Client: What stands out at this site on the target, a pyridoxamine 5'-phosphate oxidase Alr4036 family FMN-binding domain-containing protein from Gammaproteobacteria?

Consultant: A methionine on a helix, flanked by an arginine cluster and a histidine-bearing loop. All structures and binding effects here are computed, not measured.

Client: The target sequence is: MSAADFYDDLDAAFAHAWQQLARAVADRRHGFRVIQLATTAADGTPRVRSVVLRAVTAGQLQFHTDSRSAKLTEIAAQPRVALHAYDARDKLQLRLLGSASRHDQDDRRAAAWAATQEMSRVCYRIQPAPGTPIANPHAVTHAMPQADPDPGYRNFTVVSVTVDRLEWLYLAAAGHRRARWQRCAGGDDWSGHWLAP

The starting binder, an 86-residue minibinder and our first baseline, is: DDDFFDEDLEEVEEMYQYLLEAAGDNEEGRKIAEKVKKVFRKAIKNNDGDDHDFYIIYSFFYYLIKFGNYDQAKELVDYLYQKIFQ

Predicted starting complex, target first:
């Protein structure tokens, strides 16, 4: 889809946002491959970190995360999250709101692990857990996969975000475009509006 | 794009030079560093792993070699070699 298709067409702009998210799943160089995920800590403090977009299905984004990570405790207490993505090549910013869910005990986790390539699997075998204070920068160890199942699997989990609000900002010399869509209550329908850029 | 692919390979070459520095004159450490380079180049060609993954794994090899843990480094690189070249 070209800029001529979406620049003045609200429905085409919505399709363009989702198309770019879907492209980032297969293209590790796409700016939407690495997304910023904002969560709320127990004391109400916002937290944010980068996550890698692994799947896009029916308005749901999927990420892989270390089960020992603080973001999972935060999501369990407050599932409302924000996502921010920017792609400099397409000059496109997305801001998303949604509800996050952890998938520990369904086929999604097992299927995601089975599809996870070896360079990524190694990272789930690291000790201590991500974010743990360490005495020096090299005070970490790696467990070789000696048992079946792989010891990395117990540290692997899947988070999905069901998106209910999407903002799209397109940066153009001819004039910026900004729009917002919100999921209608109880359905798969979306209501969209142009916004002042 | 050959230019884009070349940047990834140049980064692997830089990592390799740091691994050689960590190995110093130790022949086993230098052999491990060479094999890590082969694994990383192949993983990039196979689109296996994101940048974050490569930096974490490189860091493990760097410190294993630097502190003389050659048995662990060899075990890890041989494991990765088998997985990536299958």
């Amino acid at each position: 889809m070209s800029a001529a298709d979406f620049y003045d067409d609200l429905d085409a702009a919505f399709a363009h946002a989702w198309q770019q998210l879907a492209r980032a799943v297969a293209d590790r160089r796409h700016g939407f491959r690495v997304i910023q995920l904002a969560t709320t800590a127990a004391d109400g403090t916002p937290r944010v970190r980068s996550v890698v977009l692994r799947a896009v299905t029916a308005g749901q984004l999927q990420f892989h995360t270390d089960s020992r990570s603080a973001k999972l405790t935060e999501i369990a207490a407050q599932p409302r999250v924000a996502l921010h993505a920017y792609d400099a090549r397409d000059k496109l910013q997305l801001r998303l709101l949604g509800s996050a869910s952890r998938h520990d005990q369904d086929d999604r986790r097992a299927a995601a692990w089975a599809a996870t390539q070896e360079m990524s699997r190694v990272c789930y075998r690291i000790q201590p857990a991500p974010g743990t204070p360490i005495a020096n920068p090299h005070a970490v160890t790696h467990a070789m996969p000696q048992a079946d199942p792989d010891p990395g699997y117990r540290n692997f989990t899947v988070v999905s975000v069901t998106v209910d609000r999407l903002e799209w900002l397109y940066l153009a010399a001819a004039g910026h475009r900004r729009a917002r869509w919100q999921r209608c209550a109880g359905g798969d329908d979306w209501s969209g509006h142009w916004l002042a850029p | 794009d050959d230019d884009f692919f070349d940047e990834d390979l140049e980064e692997v070459e830089e990592m390799y030079q740091y691994l050689l520095e960590a190995a110093g004159d130790n022949e086993e450490g230098r052999k491990i560093a060479e094999k890590v380079k082969k694994v990383f180049r192949k993983a990039i060609k196979n689109n296996d792993g994101d940048d974050h993954d490569f930096y974490i794994i490189y860091s493990f090899f760097y410190y294993l070699i630097k502190f003389g843990n050659y048995d662990q480094a060899k075990e890890l690189v041989d494991y990765l070699y088998q997985k990536i070249f299958q």

What does L76E do in binder helix 4?

Consultant: It is predicted to be harmless, with no gain, so the baseline stays. Leucine rests against target M144; glutamate keeps that contact and hydrogen-bonds to target H142. Burying some of its charge may offset the new bond.

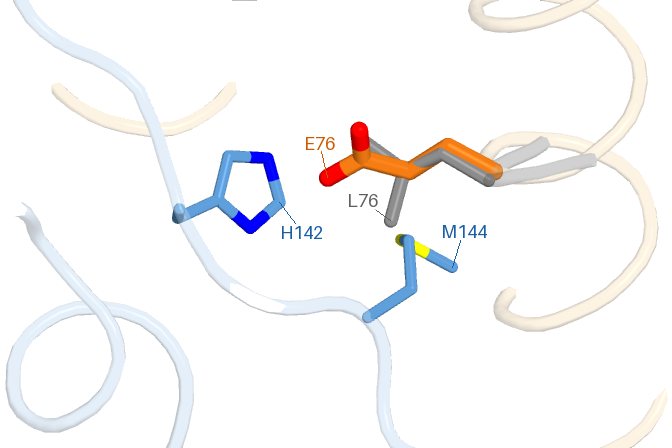
L76E beside target H142 and M144, with the old side chain gray, the new one orange and target residues blue. Each close-up shows one of several predicted models, with close polar atoms joined by dashes; some don't hold up in repeat predictions, and the text doesn't count them.

Client: And D50I, in the loop before helix 3?

Consultant: Computed binding goes down, and the edit is dropped. Aspartate forms salt bridges with target R33 and R54, while isoleucine finds no lasting partner. Binder D51 and D53 pair with R54 instead, but that apparently does not make up for the missing charge.

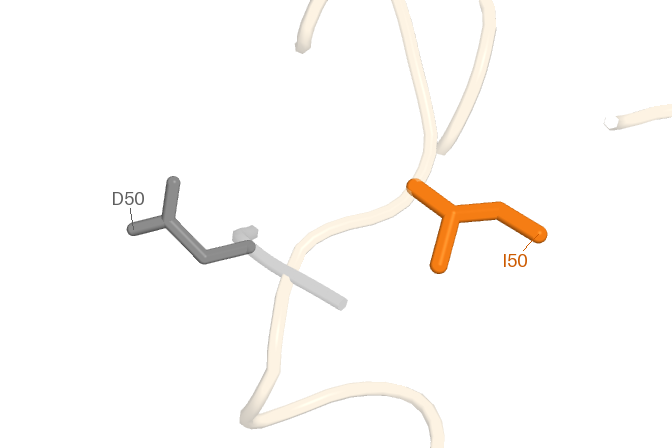
D50I, with the old binder laid onto the new pose and no target residue close enough to draw.

Client: What about G49Y, E75T and I84L together?

Consultant: The predicted effect is negative, so none is kept. Tyrosine replaces glycine's backbone hydrogen bond to target R28 with its own bond and packing, and threonine still touches target M144. Leucine loses isoleucine's contact with target M119, as do binder A43 and D48. Poorer enclosure of that methionine may be the cost.

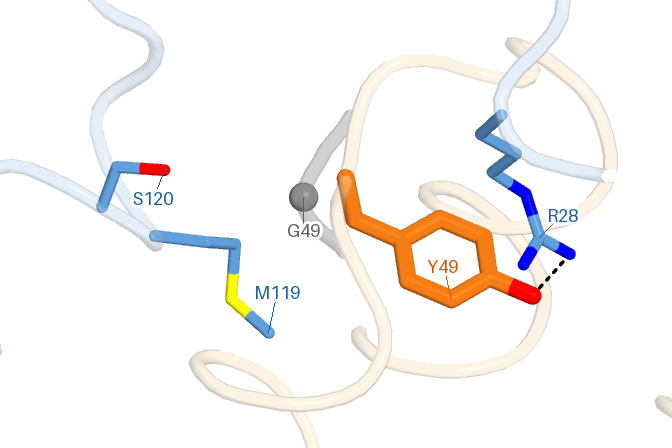
G49Y with target R28, M119 and S120.

Client: How does E75Q fare in helix 4?

Consultant: It is predicted to improve binding and enters the baseline. Both side chains lie against target M144, so the contacts don't explain the gain. A neutral amide may sit more comfortably beside a nonpolar side chain.

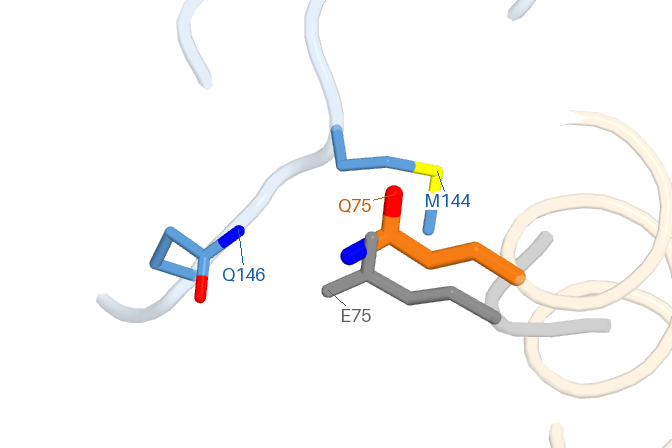
E75Q near target M144 and Q146.

Client: Next, D53F and I57Y in helix 3, with Y79W in helix 4?

Consultant: Computed binding goes down sharply, and the baseline stands. Phenylalanine adds contact with target C123 but loses aspartate's hydrogen bond to S120. Y57 keeps isoleucine's packing on target M119 and V122 and bonds to R125. Tryptophan retains the packing at 79 but loses tyrosine's hydrogen bonds to target E118 and R125. Lost bonds or crowding could be responsible.

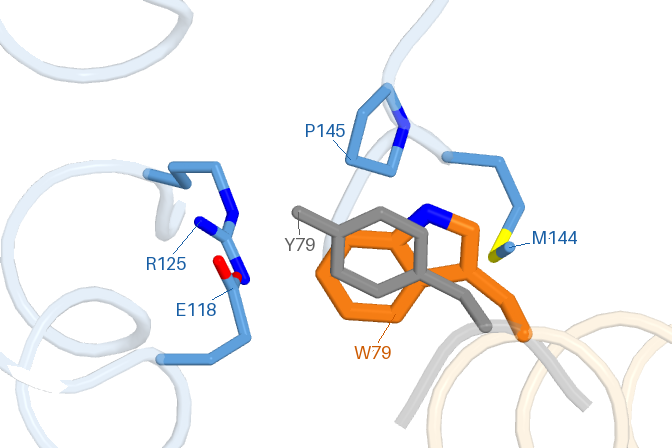
Y79W among target E118, R125, M144 and P145.

Client: What happens in a round with D48V, H52Y and L76V?

Consultant: The trio is predicted to be very harmful and is discarded. V48 still touches target Q117 and M119 but cannot make aspartate's hydrogen bond to the M119 backbone. Binder Y52 reaches target V52, where histidine had no stable contact, and V76 touches target H142 as leucine does. Binder G49 also loses its bond to target R28. No single edit can be blamed.

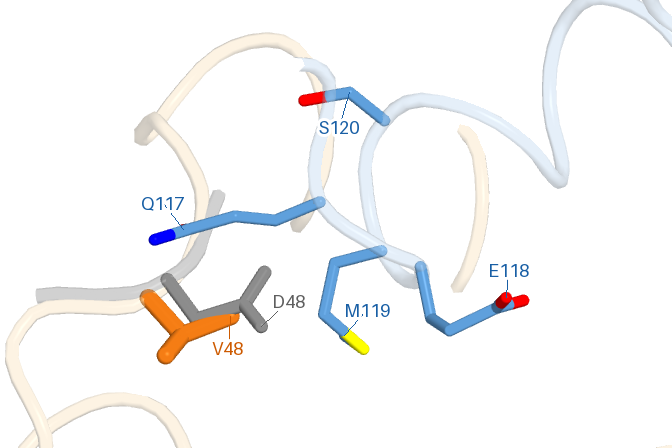
D48V alongside target Q117, E118, M119 and S120.

Client: And D50E, Y79A and K83R?

Consultant: The predicted effect is strongly negative; all are dropped. Glutamate preserves the salt bridges to target R33 and R54. Arginine turns lysine's contact with target E118 into a salt bridge, but approaches the like-charged target R121. Alanine gives up all of tyrosine's bonding and its packing on target E118, M144 and P145, a plausible main cause.

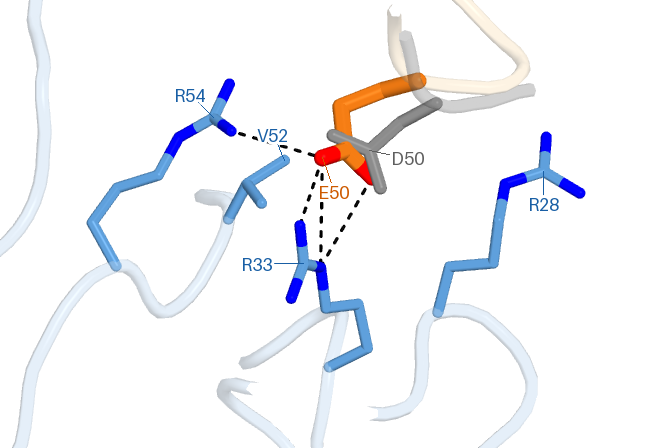
D50E with target R28, R33, V52 and R54.

Client: What does the loop edit N47I do alone?

Consultant: It is predicted to impair binding severely, so asparagine stays. That residue only grazes target A26, R28 and Q117, and isoleucine makes no lasting contact. However, binder D48 lets go of target M119, and binder G49 of target R28. A branched, nonpolar side chain probably distorts this loop.

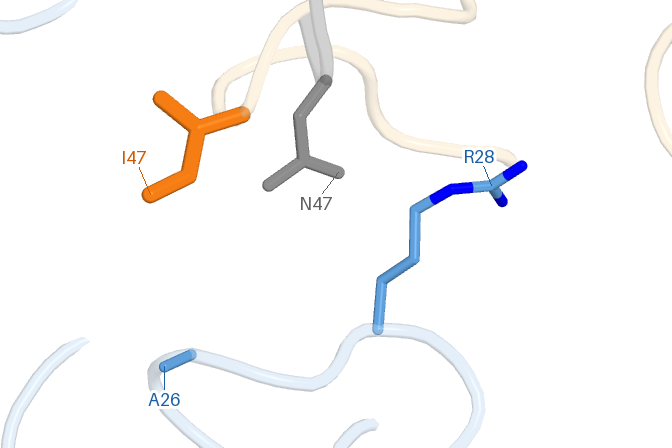
N47I near target A26 and R28.

Client: How about D8E in helix 1, with Y55R and Y63N in helix 3?

Consultant: Computed binding goes up, and all three join the baseline. Glutamate keeps aspartate's salt bridges to target R28 and R29, while neither residue at 55 engages the target. Asparagine retains tyrosine's contact with target H138 and adds a hydrogen bond to the P137 backbone. That bond may help, though the credit cannot be divided.

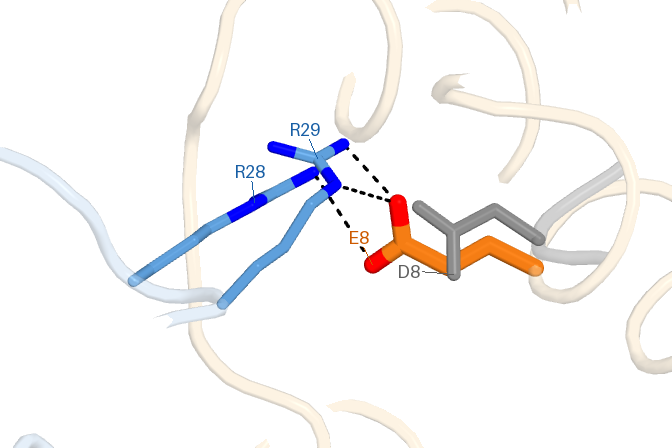
D8E beside target R28 and R29.

Client: Then F5L, in helix 1?

Consultant: Computed binding holds level, and the baseline is unchanged. Phenylalanine merely brushes target R29 and leucine has no regular partner, so little seems to depend on this ring.

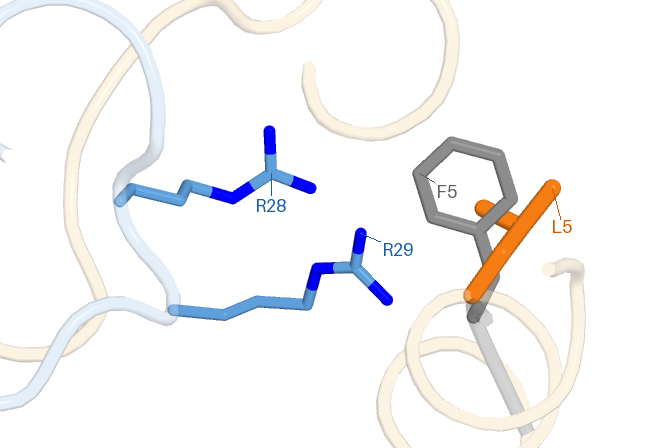
F5L near target R28 and R29.

Client: Suppose F5L comes with N47D and G49A?

Consultant: That combination is predicted to impair binding and is set aside. Position 5 remains marginal, and D47 turns a glancing contact with target R28 into a salt bridge. Alanine touches target M119 but loses glycine's backbone bond to R28, while binder D48 and D53 come off M119. The loop may need glycine's flexibility.

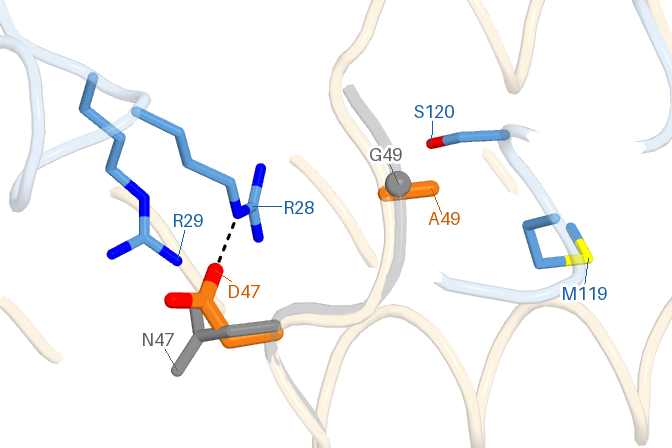
G49A and N47D with target R28, R29, M119 and S120.

Client: What of F60Y and L64K in helix 3, plus I84Y in helix 4?

Consultant: The predicted effect is positive, making this the new baseline. Y60 covers target V140, T141 and H142 as phenylalanine does. Leucine at 64 has no steady partner, whereas lysine hydrogen-bonds to the backbone of target H138 and V140; its amine suits exposed carbonyls. Y84 extends isoleucine's contact with target M119 to E118. Any of these could contribute.

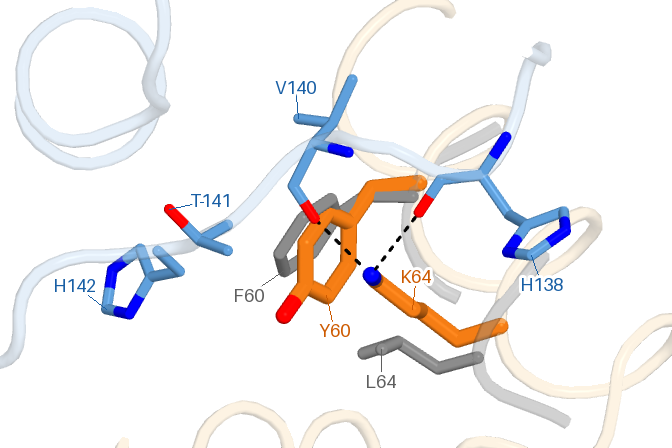
F60Y and L64K against target H138, V140, T141 and H142.

Client: And N47D by itself?

Consultant: It is predicted to be harmless but no better, and is not adopted. Aspartate keeps the backbone bonds asparagine now makes to target R28 and Q117, adding salt bridges to R28 and R29. Exposed charge pairs often yield little. With F5L also neutral, suspicion in the earlier trio falls on G49A, although the baseline differs.

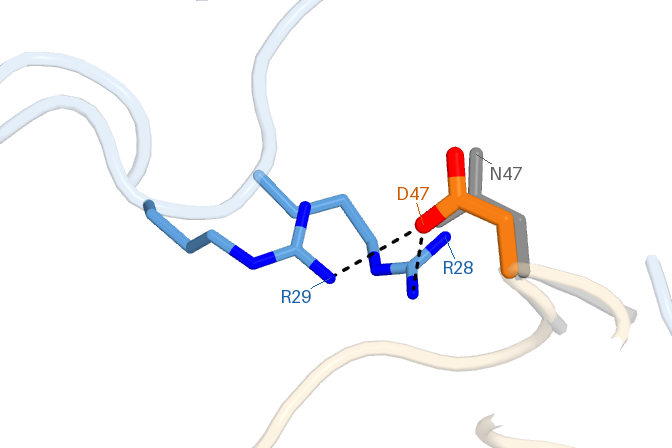
N47D beside target R28 and R29.

Client: What does F67Y do in helix 3?

Consultant: Computed binding stays about the same, so phenylalanine remains. Either ring leans on target H138, and the hydroxyl adds no bond to the target.

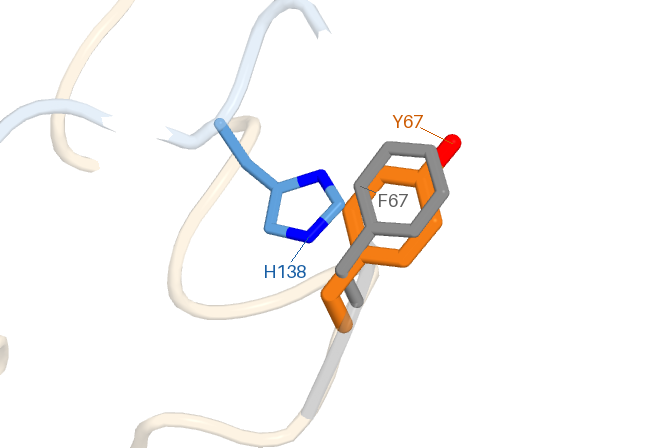
F67Y against target H138.

Client: And D48L, F67Y and Q75E together?

Consultant: The predicted effect is neutral, and the baseline holds. Leucine keeps target Q117 but loses aspartate's packing and hydrogen bond at M119. Y67 still meets target H138. Glutamate keeps glutamine's contact with target M144 and bonds to H142, as binder Y60 now does too. Gains there may balance the losses, so D48's bond looks dispensable in this setting.

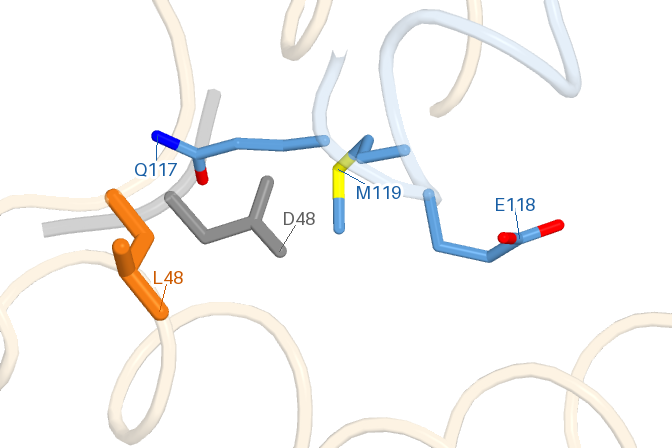
D48L beside target Q117, E118 and M119.

Client: What about E8Y, K64Y and F67K?

Consultant: Computed binding goes down steeply, and none is retained. Y8 lies against target R28, whereas glutamate by now only skims R29. K67 touches target H138 in place of the ring. Y64 bonds to target H142 but abandons lysine's backbone bonds to H138 and V140, possibly loosening the hold on that loop.

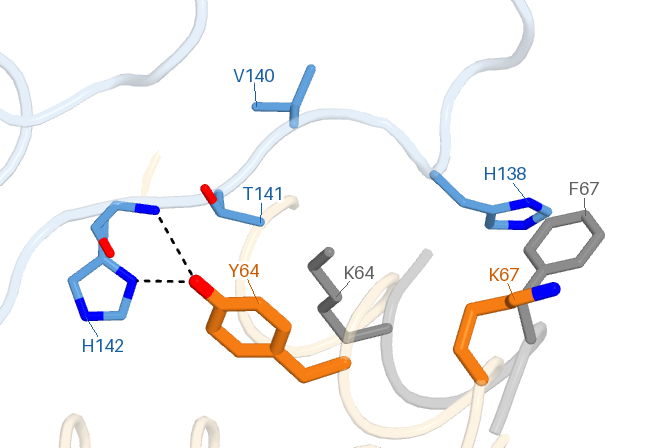
K64Y and F67K with target H138, V140, T141 and H142.

Client: Which design comes out best overall?

Consultant: The one carrying D8E, Y55R, F60Y, Y63N, L64K, E75Q and I84Y. Its modelled interface is confident, and its computed binding is far above the start's.

Its sequence is: DDDFFDEELEEVEEMYQYLLEAAGDNEEGRKIAEKVKKVFRKAIKNNDGDDHDFRIIYSYFYNKIKFGNYDQAKQLVDYLYQKYFQ

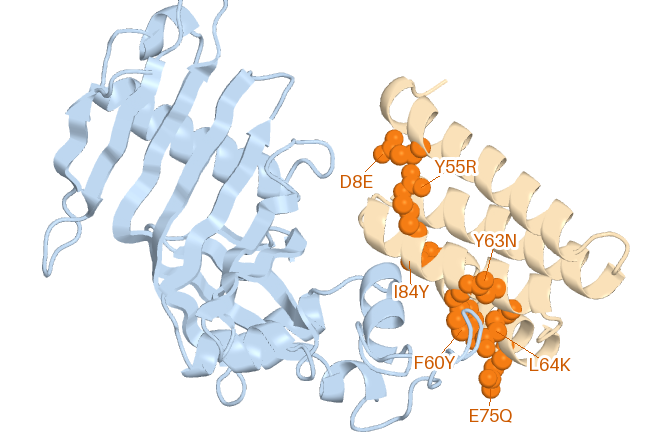
The final complex, with the target pale blue, the binder pale orange and side chains that differ from the start as orange spheres.

Client: So what does this target want from a binder?

Consultant: The predictions favor surrounding target M119 with nonpolar and aromatic side chains: binder F40, A43, F54, I57 and Y84. The target's arginine cluster suits an acid at binder 50, in a loop with asparagine or aspartate at 47 and glycine at 49.

Along the target's histidine-bearing loop, they favor binder rings at 60 and 67, with N63 and K64 as polar partners. Neutral Q75 suits target M144, while binder D53 and Y79 combine packing with hydrogen bonds to target S120 and E118.

They disfavor isoleucine at binder 47 or 50 and, less certainly because those edits come in groups, replacing binder G49, D53, K64 or Y79. An extra salt bridge or hydrogen bond does not by itself guarantee better predicted binding.